# Fitting a minibinder to alpha-soluble NSF attachment protein

The surface covered on alpha-soluble NSF attachment protein is a mostly helical, hydrophobic strip with charged residues along its edges and a loop at one end. An 88-residue, three-helix minibinder lies against it. Every structure here is a model, and every verdict on binding comes from a calculation rather than an experiment.

Target sequence: MGRFTIAAKHHISIAEIFETELVDIEKAIAHYEQAADYYKGEESTSSANKCLLKVATYVAQLEQYQKAIEIYEQVGTNVMDSTLLKYSAKDYFFKAALCHFCVDMLNAKVSPN

Starting binder: SKEIKKKLKELKKSKKKFKKKLLKAVEDPDDEDLLDELMEYMKEFAKSMRKVKKSLENSPDATDEDVDEFQDILMDFQKFVKKLLKKL

Predicted structure:
């Protein structure tokens, strides 16, 4: 097990504590992002994507839709060619489309005011 | 304006249909045909939303009540989607 994998797992453990026990979503996001970076450093794409999907879920809850879009589209593209994972790609692209729609709603709300 | 009220009614109808389909997606997340239907409902809702917005911005007949109703429709749906994304 490489040093980066060990570091990534520590960050996931910390993120889970913020997610469930302390309920501090912004800090959970930061630790999941750090874990994803460590997994990318080891070229562990599947594990990095799992962390990124956690990030996307939480940034969307914080109404940071553009960031969520970028993540969902990136992960969807990465898994699209896999016969086993292409149904997951459809789900990720749908979630990105929902986030695009949320951006459109925010823009419409500001304009009529 | 009668035209704006008609478009608002169509937008409400599209919202209701889309919400119903989204709730089904939470209950049956593996239904690929449902995802395709959801994309079509989203496109129709977005189109209807843009038509209302354009009418409100360009029509001299638009009232503050029309704008408020539009905003209420969008805010209601935004709250629903935000809650839905937590479950997906």
């Amino acid at each position: 097990m490489g040093r980066f994998t060990i570091a990534a797992k520590h960050h996931i453990s910390i993120a889970e504590i913020f997610e469930t026990e302390l309920v501090d979503i912004e800090k959970a996001i930061a630790h999941y992002e750090q874990a994803a970076d460590y997994y990318k450093g080891e070229e562990s794409t599947s594990s990095a994507n799992k962390c990124l999907l956690k990030v996307a879920t939480y940034v969307a809850q914080l109404e940071q839709y553009q960031k969520a879009i970028e993540i969902y589209e990136q992960v969807g593209t990465n898994v699209m060619d896999s016969t086993l994972l292409k149904y997951s790609a459809k789900d990720y692209f749908f979630k990105a489309a929902l986030c695009h729609f949320c951006v459109d709603m925010l823009n419409a709300k500001v304009s009529p005011n | 304006s009668k035209e704006i009220k008609k478009k608002l009614k169509e937008l409400k109808k599209s919202k209701k249909k889309f919400k119903k389909k989204l709730l089904k997606a939470v209950e049956d997340p593996d239904d690929e045909d449902l995802l395709d239907e959801l994309m079509e409902y989203m496109k129709e809702f977005a189109k209807s939303m843009r038509k209302v917005k354009k009418s409100l911005e360009n029509s001299p007949d638009a009232t503050d009540e029309d704008v408020d109703e539009f905003q209420d429709i969008l805010m209601d749906f935004q709250k629903f989607v935000k809650k839905l994304l937590k479950k997906l």

Binder helices 2 and 3 make most of the contact, covering target F94, A97, L98, F101, C102 and M105. Nearby, binder E32 and D36 form salt bridges with target K90, and binder K82 forms one with target E63. All substitutions are in the binder. Each variant is built on and compared with the baseline, the best design so far.

## 1. E32I, K53F and E57L

Problem: What happens when E32I, K53F and E57L replace charges with hydrophobic side chains?

Solution: The variant is predicted to bind far worse. In the baseline, binder E32 pairs with target K90, while binder K53 and E57 lie by target A108 and S111. Isoleucine cannot keep that salt bridge, but the model finds no reliable placement for the variant, so the cause is uncertain.

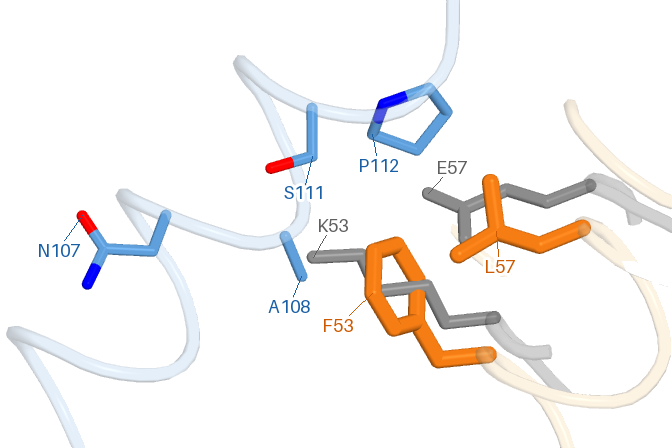
K53F and E57L near target A108 and S111, with old side chains gray, new ones orange and target residues blue. Each close-up shows one of several predicted models, with close polar atoms joined by dashes; a bond that most other predictions lack is treated as absent in the text.

## 2. M42I, K53R and Q78K

Problem: How do M42I, K53R and Q78K fare together?

Solution: They come out behind in the prediction. Binder I42 keeps methionine's contacts with target F94, A97 and L98 but loses F101. Binder R53 still meets target A108, and binder K78 trades target L106 for a salt bridge to E63. No single substitution can be blamed from this comparison.

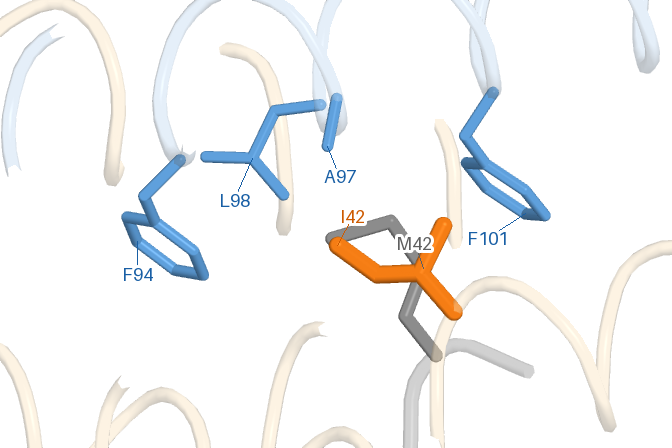
M42I beside target F94, A97, L98 and F101.

## 3. F18Y, K53L and M75E

Problem: What do F18Y, K53L and M75E do to the baseline?

Solution: Predicted affinity is much lower. Beforehand, binder F18 only grazes target L98, binder K53 rests against target A108, and binder M75 has no consistent partner. The variant cannot be placed with confidence, and these sparse contacts do not explain the drop.

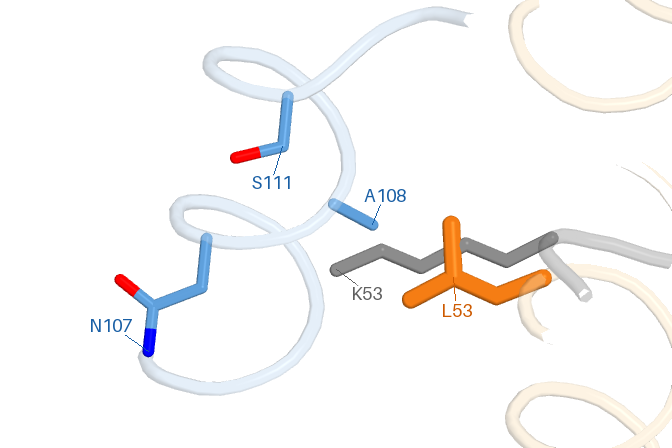
K53L beside target N107, A108 and S111.

## 4. E32Q, M39L and Q78K

Problem: Where do E32Q, M39L and Q78K leave the design?

Solution: It ranks worse. The substitutions neutralize a partner of target K90, reshape the side chain over target F94 and A97, and put a charge near target M105 and L106. The modelled complex is too uncertain to show which matters.

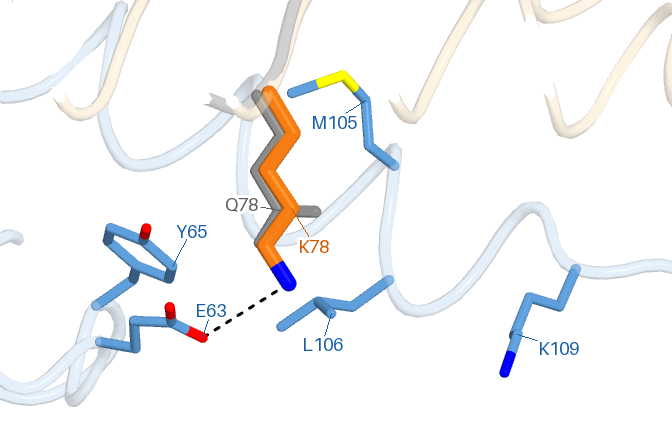
Q78K among target E63, Y65, M105 and L106.

## 5. L22F, L38V and Q71L

Problem: What is the effect of L22F, L38V and Q71L?

Solution: They are predicted to weaken binding greatly. Binder L22 and L38 both lean on target F94, and binder Q71 meets target K109. Enlarging one leucine while shrinking the other may spoil the fit around F94, though no dependable complex emerges to check this.

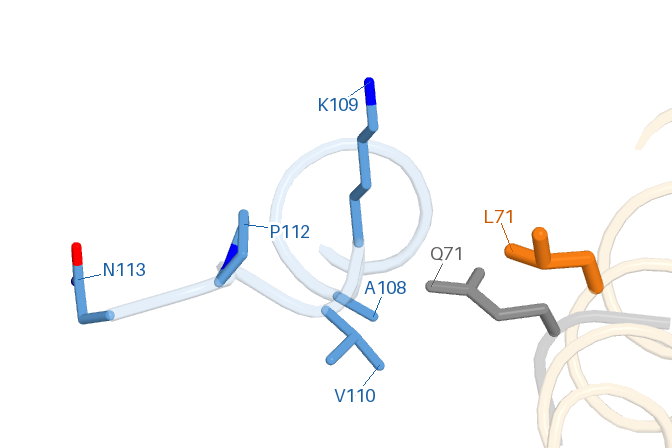
Q71L near target A108, K109 and V110.

## 6. E32W, L74F and L85M

Problem: How does the design respond to E32W, L74F and L85M?

Solution: Its predicted affinity is lower. Tryptophan removes a charge facing target K90, phenylalanine adds bulk near target M105 and A108, and methionine replaces a leucine lying against target L98. The new contacts are unknown because the binder's position is uncertain.

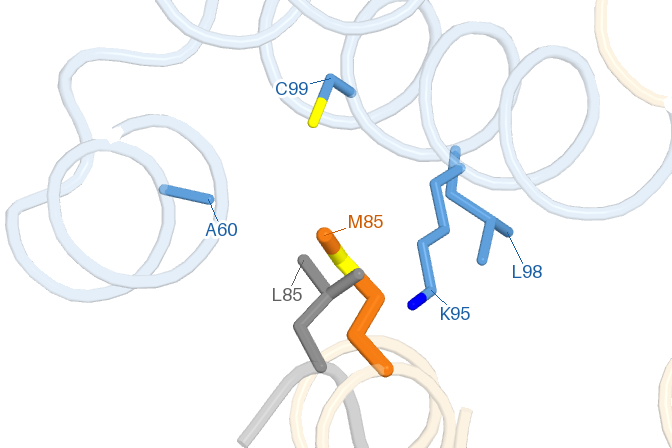
L85M beside target K95, L98 and C99.

## 7. Q78K

Problem: What does Q78K do alone?

Solution: It is predicted to bind worse. Binder Q78 lies against target M105 and L106, whereas lysine leaves both for a salt bridge with target E63. Binder Q71 also loses target K109. The new charge pair apparently does not repay the lost packing, and this substitution may have contributed to the results of variants 2 and 4.

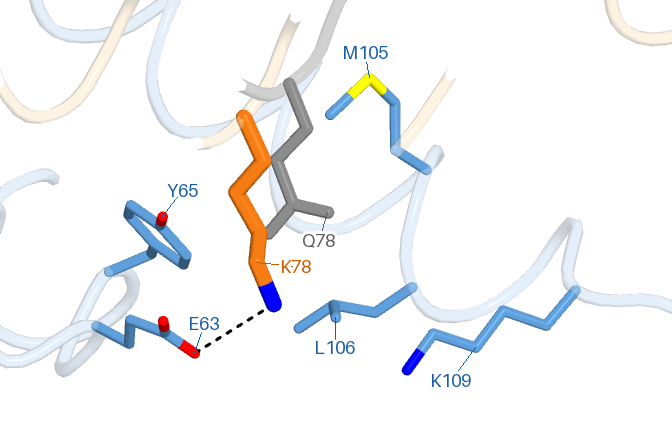
Q78K with target E63, M105, L106 and K109.

## 8. E32Q, A46K and K53R

Problem: What follows from combining E32Q, A46K and K53R?

Solution: The variant comes out ahead in the prediction and becomes the baseline. Binder K46 keeps alanine's contact with target F101 and adds a salt bridge to target D104. Binder Q32 still touches target K90, without the salt bridge, and binder R53 stays on target A108. Binder Q71 gains a hydrogen bond to the backbone of target V110. Lysine plausibly suits position 46, with a carbon stem for the ring and a charged tip for the acid, but its share is not isolated.

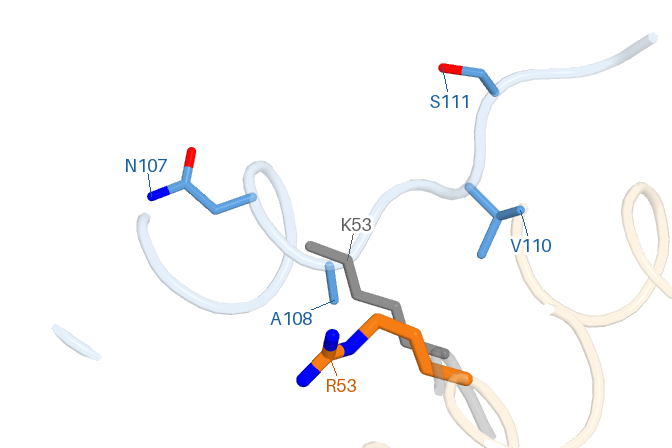
K53R near target A108, V110 and S111.

## 9. D64N

Problem: Does D64N change anything?

Solution: Predicted affinity is about the same, so the baseline stays. Binder D64 only brushes target N113, and asparagine similarly brushes target P112. Charge seems to matter little at this outlying position.

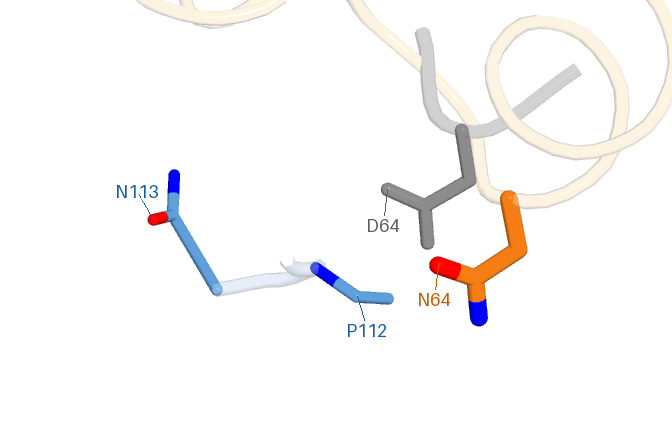
D64N near target P112 and N113.

## 10. D36W, K46Y and M49V

Problem: How do D36W, K46Y and M49V compare with the baseline?

Solution: They rank far worse. Binder D36 and K46 supply salt bridges to target K90 and D104, which aromatic replacements cannot form. Valine also has less reach than binder M49, which touches target M105 and A108. Any of these could contribute, as the variant has no trustworthy modelled placement.

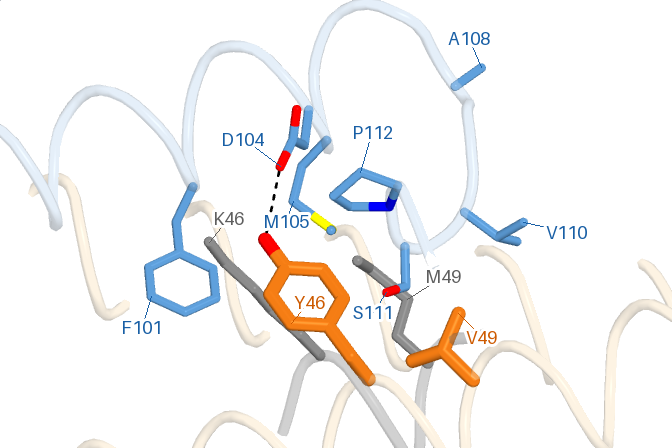
K46Y and M49V by target F101, D104, M105 and A108.

## 11. L35K

Problem: What happens when L35K puts a charge in place of leucine?

Solution: The variant is predicted to bind far better and becomes the baseline. Binder L35 touches target K90, D91 and F94 but offers the acid no partner. Lysine keeps the F94 contact and forms a salt bridge with D91, which likely explains the gain at this boundary between hydrophobic and charged surface. Binder K82 also gains a backbone hydrogen bond to target Q61.

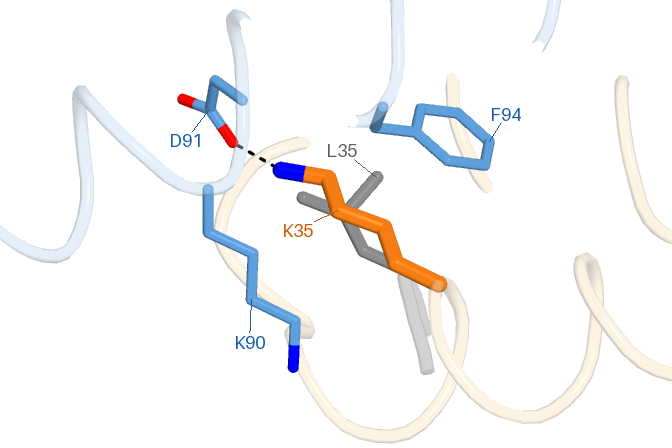
L35K beside target K90, D91 and F94.

## 12. M42I

Problem: What does M42I do by itself on this baseline?

Solution: It is predicted to strengthen binding and is carried forward. Isoleucine keeps target A97 and F101 while giving up L98. Farther along, binder R53 moves from target A108 to K109, and binder E57 gains contact with target V110 and a hydrogen bond to the backbone of S111. The shorter side chain may let helix 2 settle differently against the loop. Variant 2 includes M42I too, but on another baseline and alongside the unfavorable Q78K.

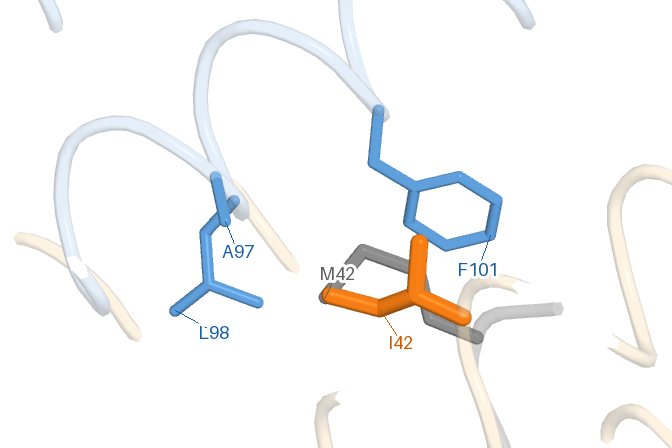
M42I beside target A97, L98 and F101.

## 13. F45P, K46Y and E57D

Problem: What comes of F45P, K46Y and E57D?

Solution: The variant falls far behind in the prediction. Binder P45 still touches target F101, but proline tends to disrupt a helix. Binder Y46 replaces the salt bridge to target D104 with a hydrogen bond, and the shorter binder D57 loses target S111 and scarcely reaches V110. Each is a plausible cost.

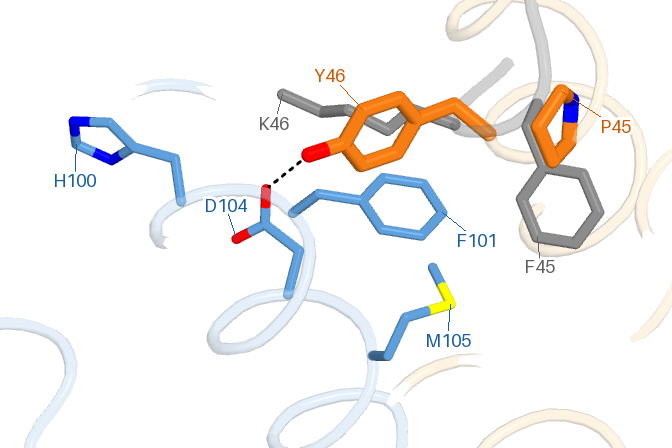
K46Y and F45P near target F101, D104 and M105.

## 14. Q71M

Problem: How does Q71M fare beside the target's loop?

Solution: Predicted affinity is lower. Binder Q71 hydrogen-bonds to the backbone of target A108. Methionine touches A108, K109 and V110 but cannot supply that bond, and binder R53 and E57 lose contacts with the loop. A polar anchor seems more useful here than broader hydrophobic contact.

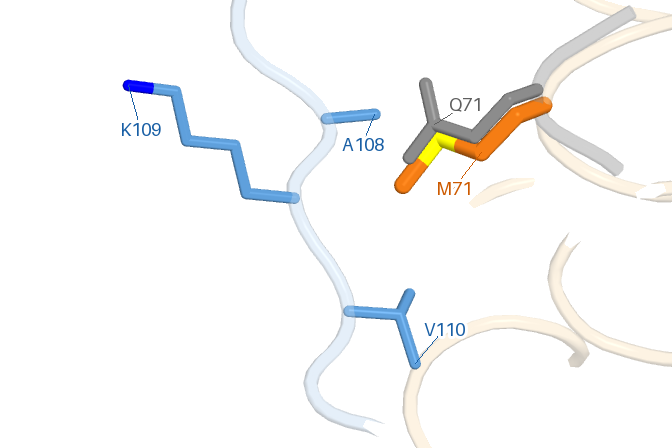
Q71M against target A108, K109 and V110.

## 15. Q78M

Problem: What is the result of Q78M?

Solution: It ranks worse. In this baseline, binder Q78 hydrogen-bonds to target Y65 and touches C102, M105 and L106. Methionine keeps only M105 and L106, and binder E57 again loses its bond to target S111. Taken with Q78K, this suggests that the site suits a neutral, polar side chain.

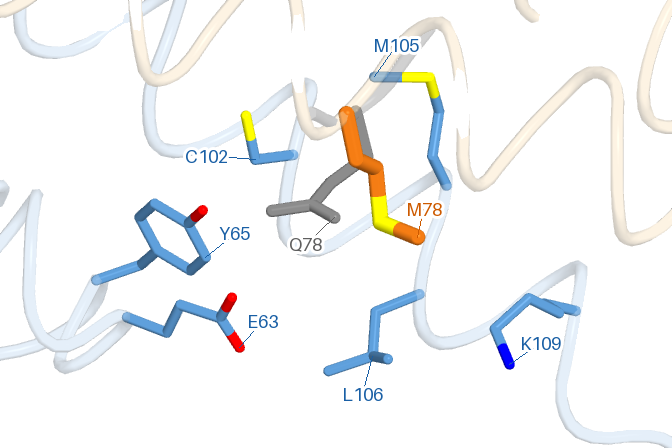
Q78M among target Y65, C102, M105 and L106.

## 16. F18V, E57L and K82R

Problem: What do F18V, E57L and K82R do together?

Solution: They are predicted to weaken binding sharply. Binder V18 loses phenylalanine's contact with target F101, and binder L57 loses the hydrogen bond to target S111. Binder R82 keeps the salt bridge to target E63 but lacks the backbone bond to Q61. Binder D36 also loses its salt bridge with target K90. The losses are too scattered to assign to one substitution.

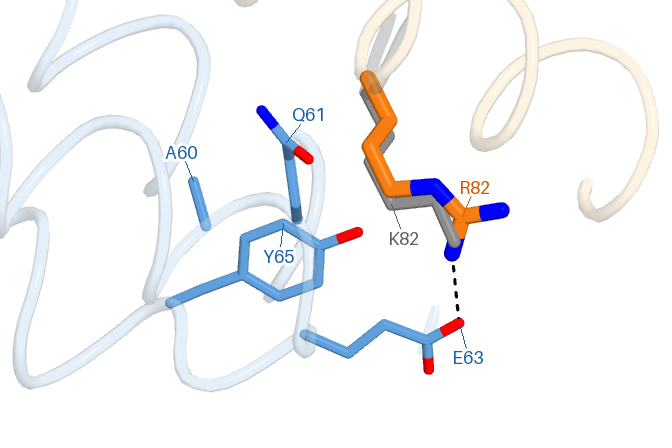
K82R near target Q61, E63 and Y65.

## 17. L22I

Problem: What does swapping leucine for its isomer, L22I, do?

Solution: The variant is predicted to bind far worse. Binder L22 only skims target F94 and L98, and isoleucine makes no lasting contact. Binder R53 and E57 lose distant loop contacts. The small local change hardly explains so large a drop; leucine may instead help hold the binder's helices in position.

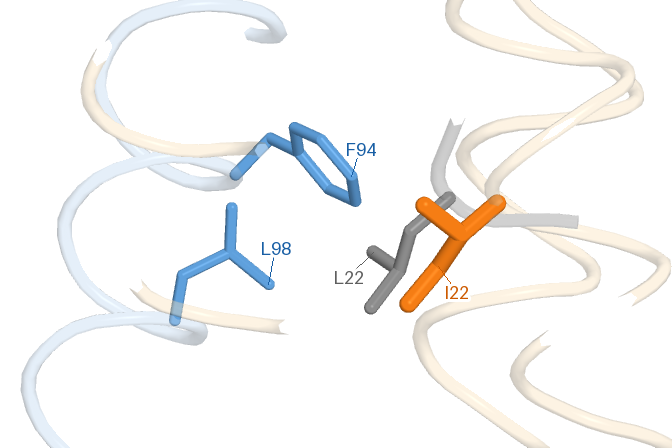
L22I near target F94 and L98.

## The resulting design

The best design is variant 12, which carries E32Q, L35K, M42I, A46K and K53R. It is predicted to bind far better than the start, and its interface is modelled with confidence.

Final binder: SKEIKKKLKELKKSKKKFKKKLLKAVEDPDDQDLKDELMEYIKEFKKSMRKVRKSLENSPDATDEDVDEFQDILMDFQKFVKKLLKKL

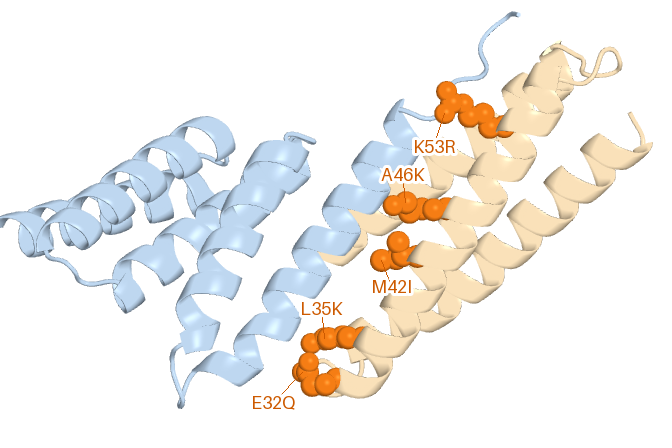
The final complex, with the target pale blue, the binder pale orange and side chains that differ from the start as orange spheres.

## What this target wants from a binder

The predictions favor a hydrophobic center. Binder L38, M39, I42 and F45 cover target F94, A97 and F101, while binder F77, V81 and L85 cover target L98, F101, C102 and M105. Isoleucine is preferred to methionine at binder position 42 in the setting where it is tested alone.

At the edges, the favored design matches charges. Lysine at binder position 35, touching target F94 while pairing with D91, has the clearest support. Binder K46 bridges target F101 and D104 similarly, and binder D36 and K82 pair with target K90 and E63, though none of these is tested alone. The predictions also favor glutamine at binder positions 71 and 78, for hydrogen bonds to the target's A108 backbone and Y65 side chain, and probably glutamate at 57 to reach the S111 backbone.

They argue against replacing those glutamines with methionine, trading packing for a salt bridge at binder position 78, or altering binder L22 merely because it has little contact with the target. Proline within helix 2 and aromatic replacements for the salt-bridging residues also look unfavorable, though that evidence comes only from combined substitutions.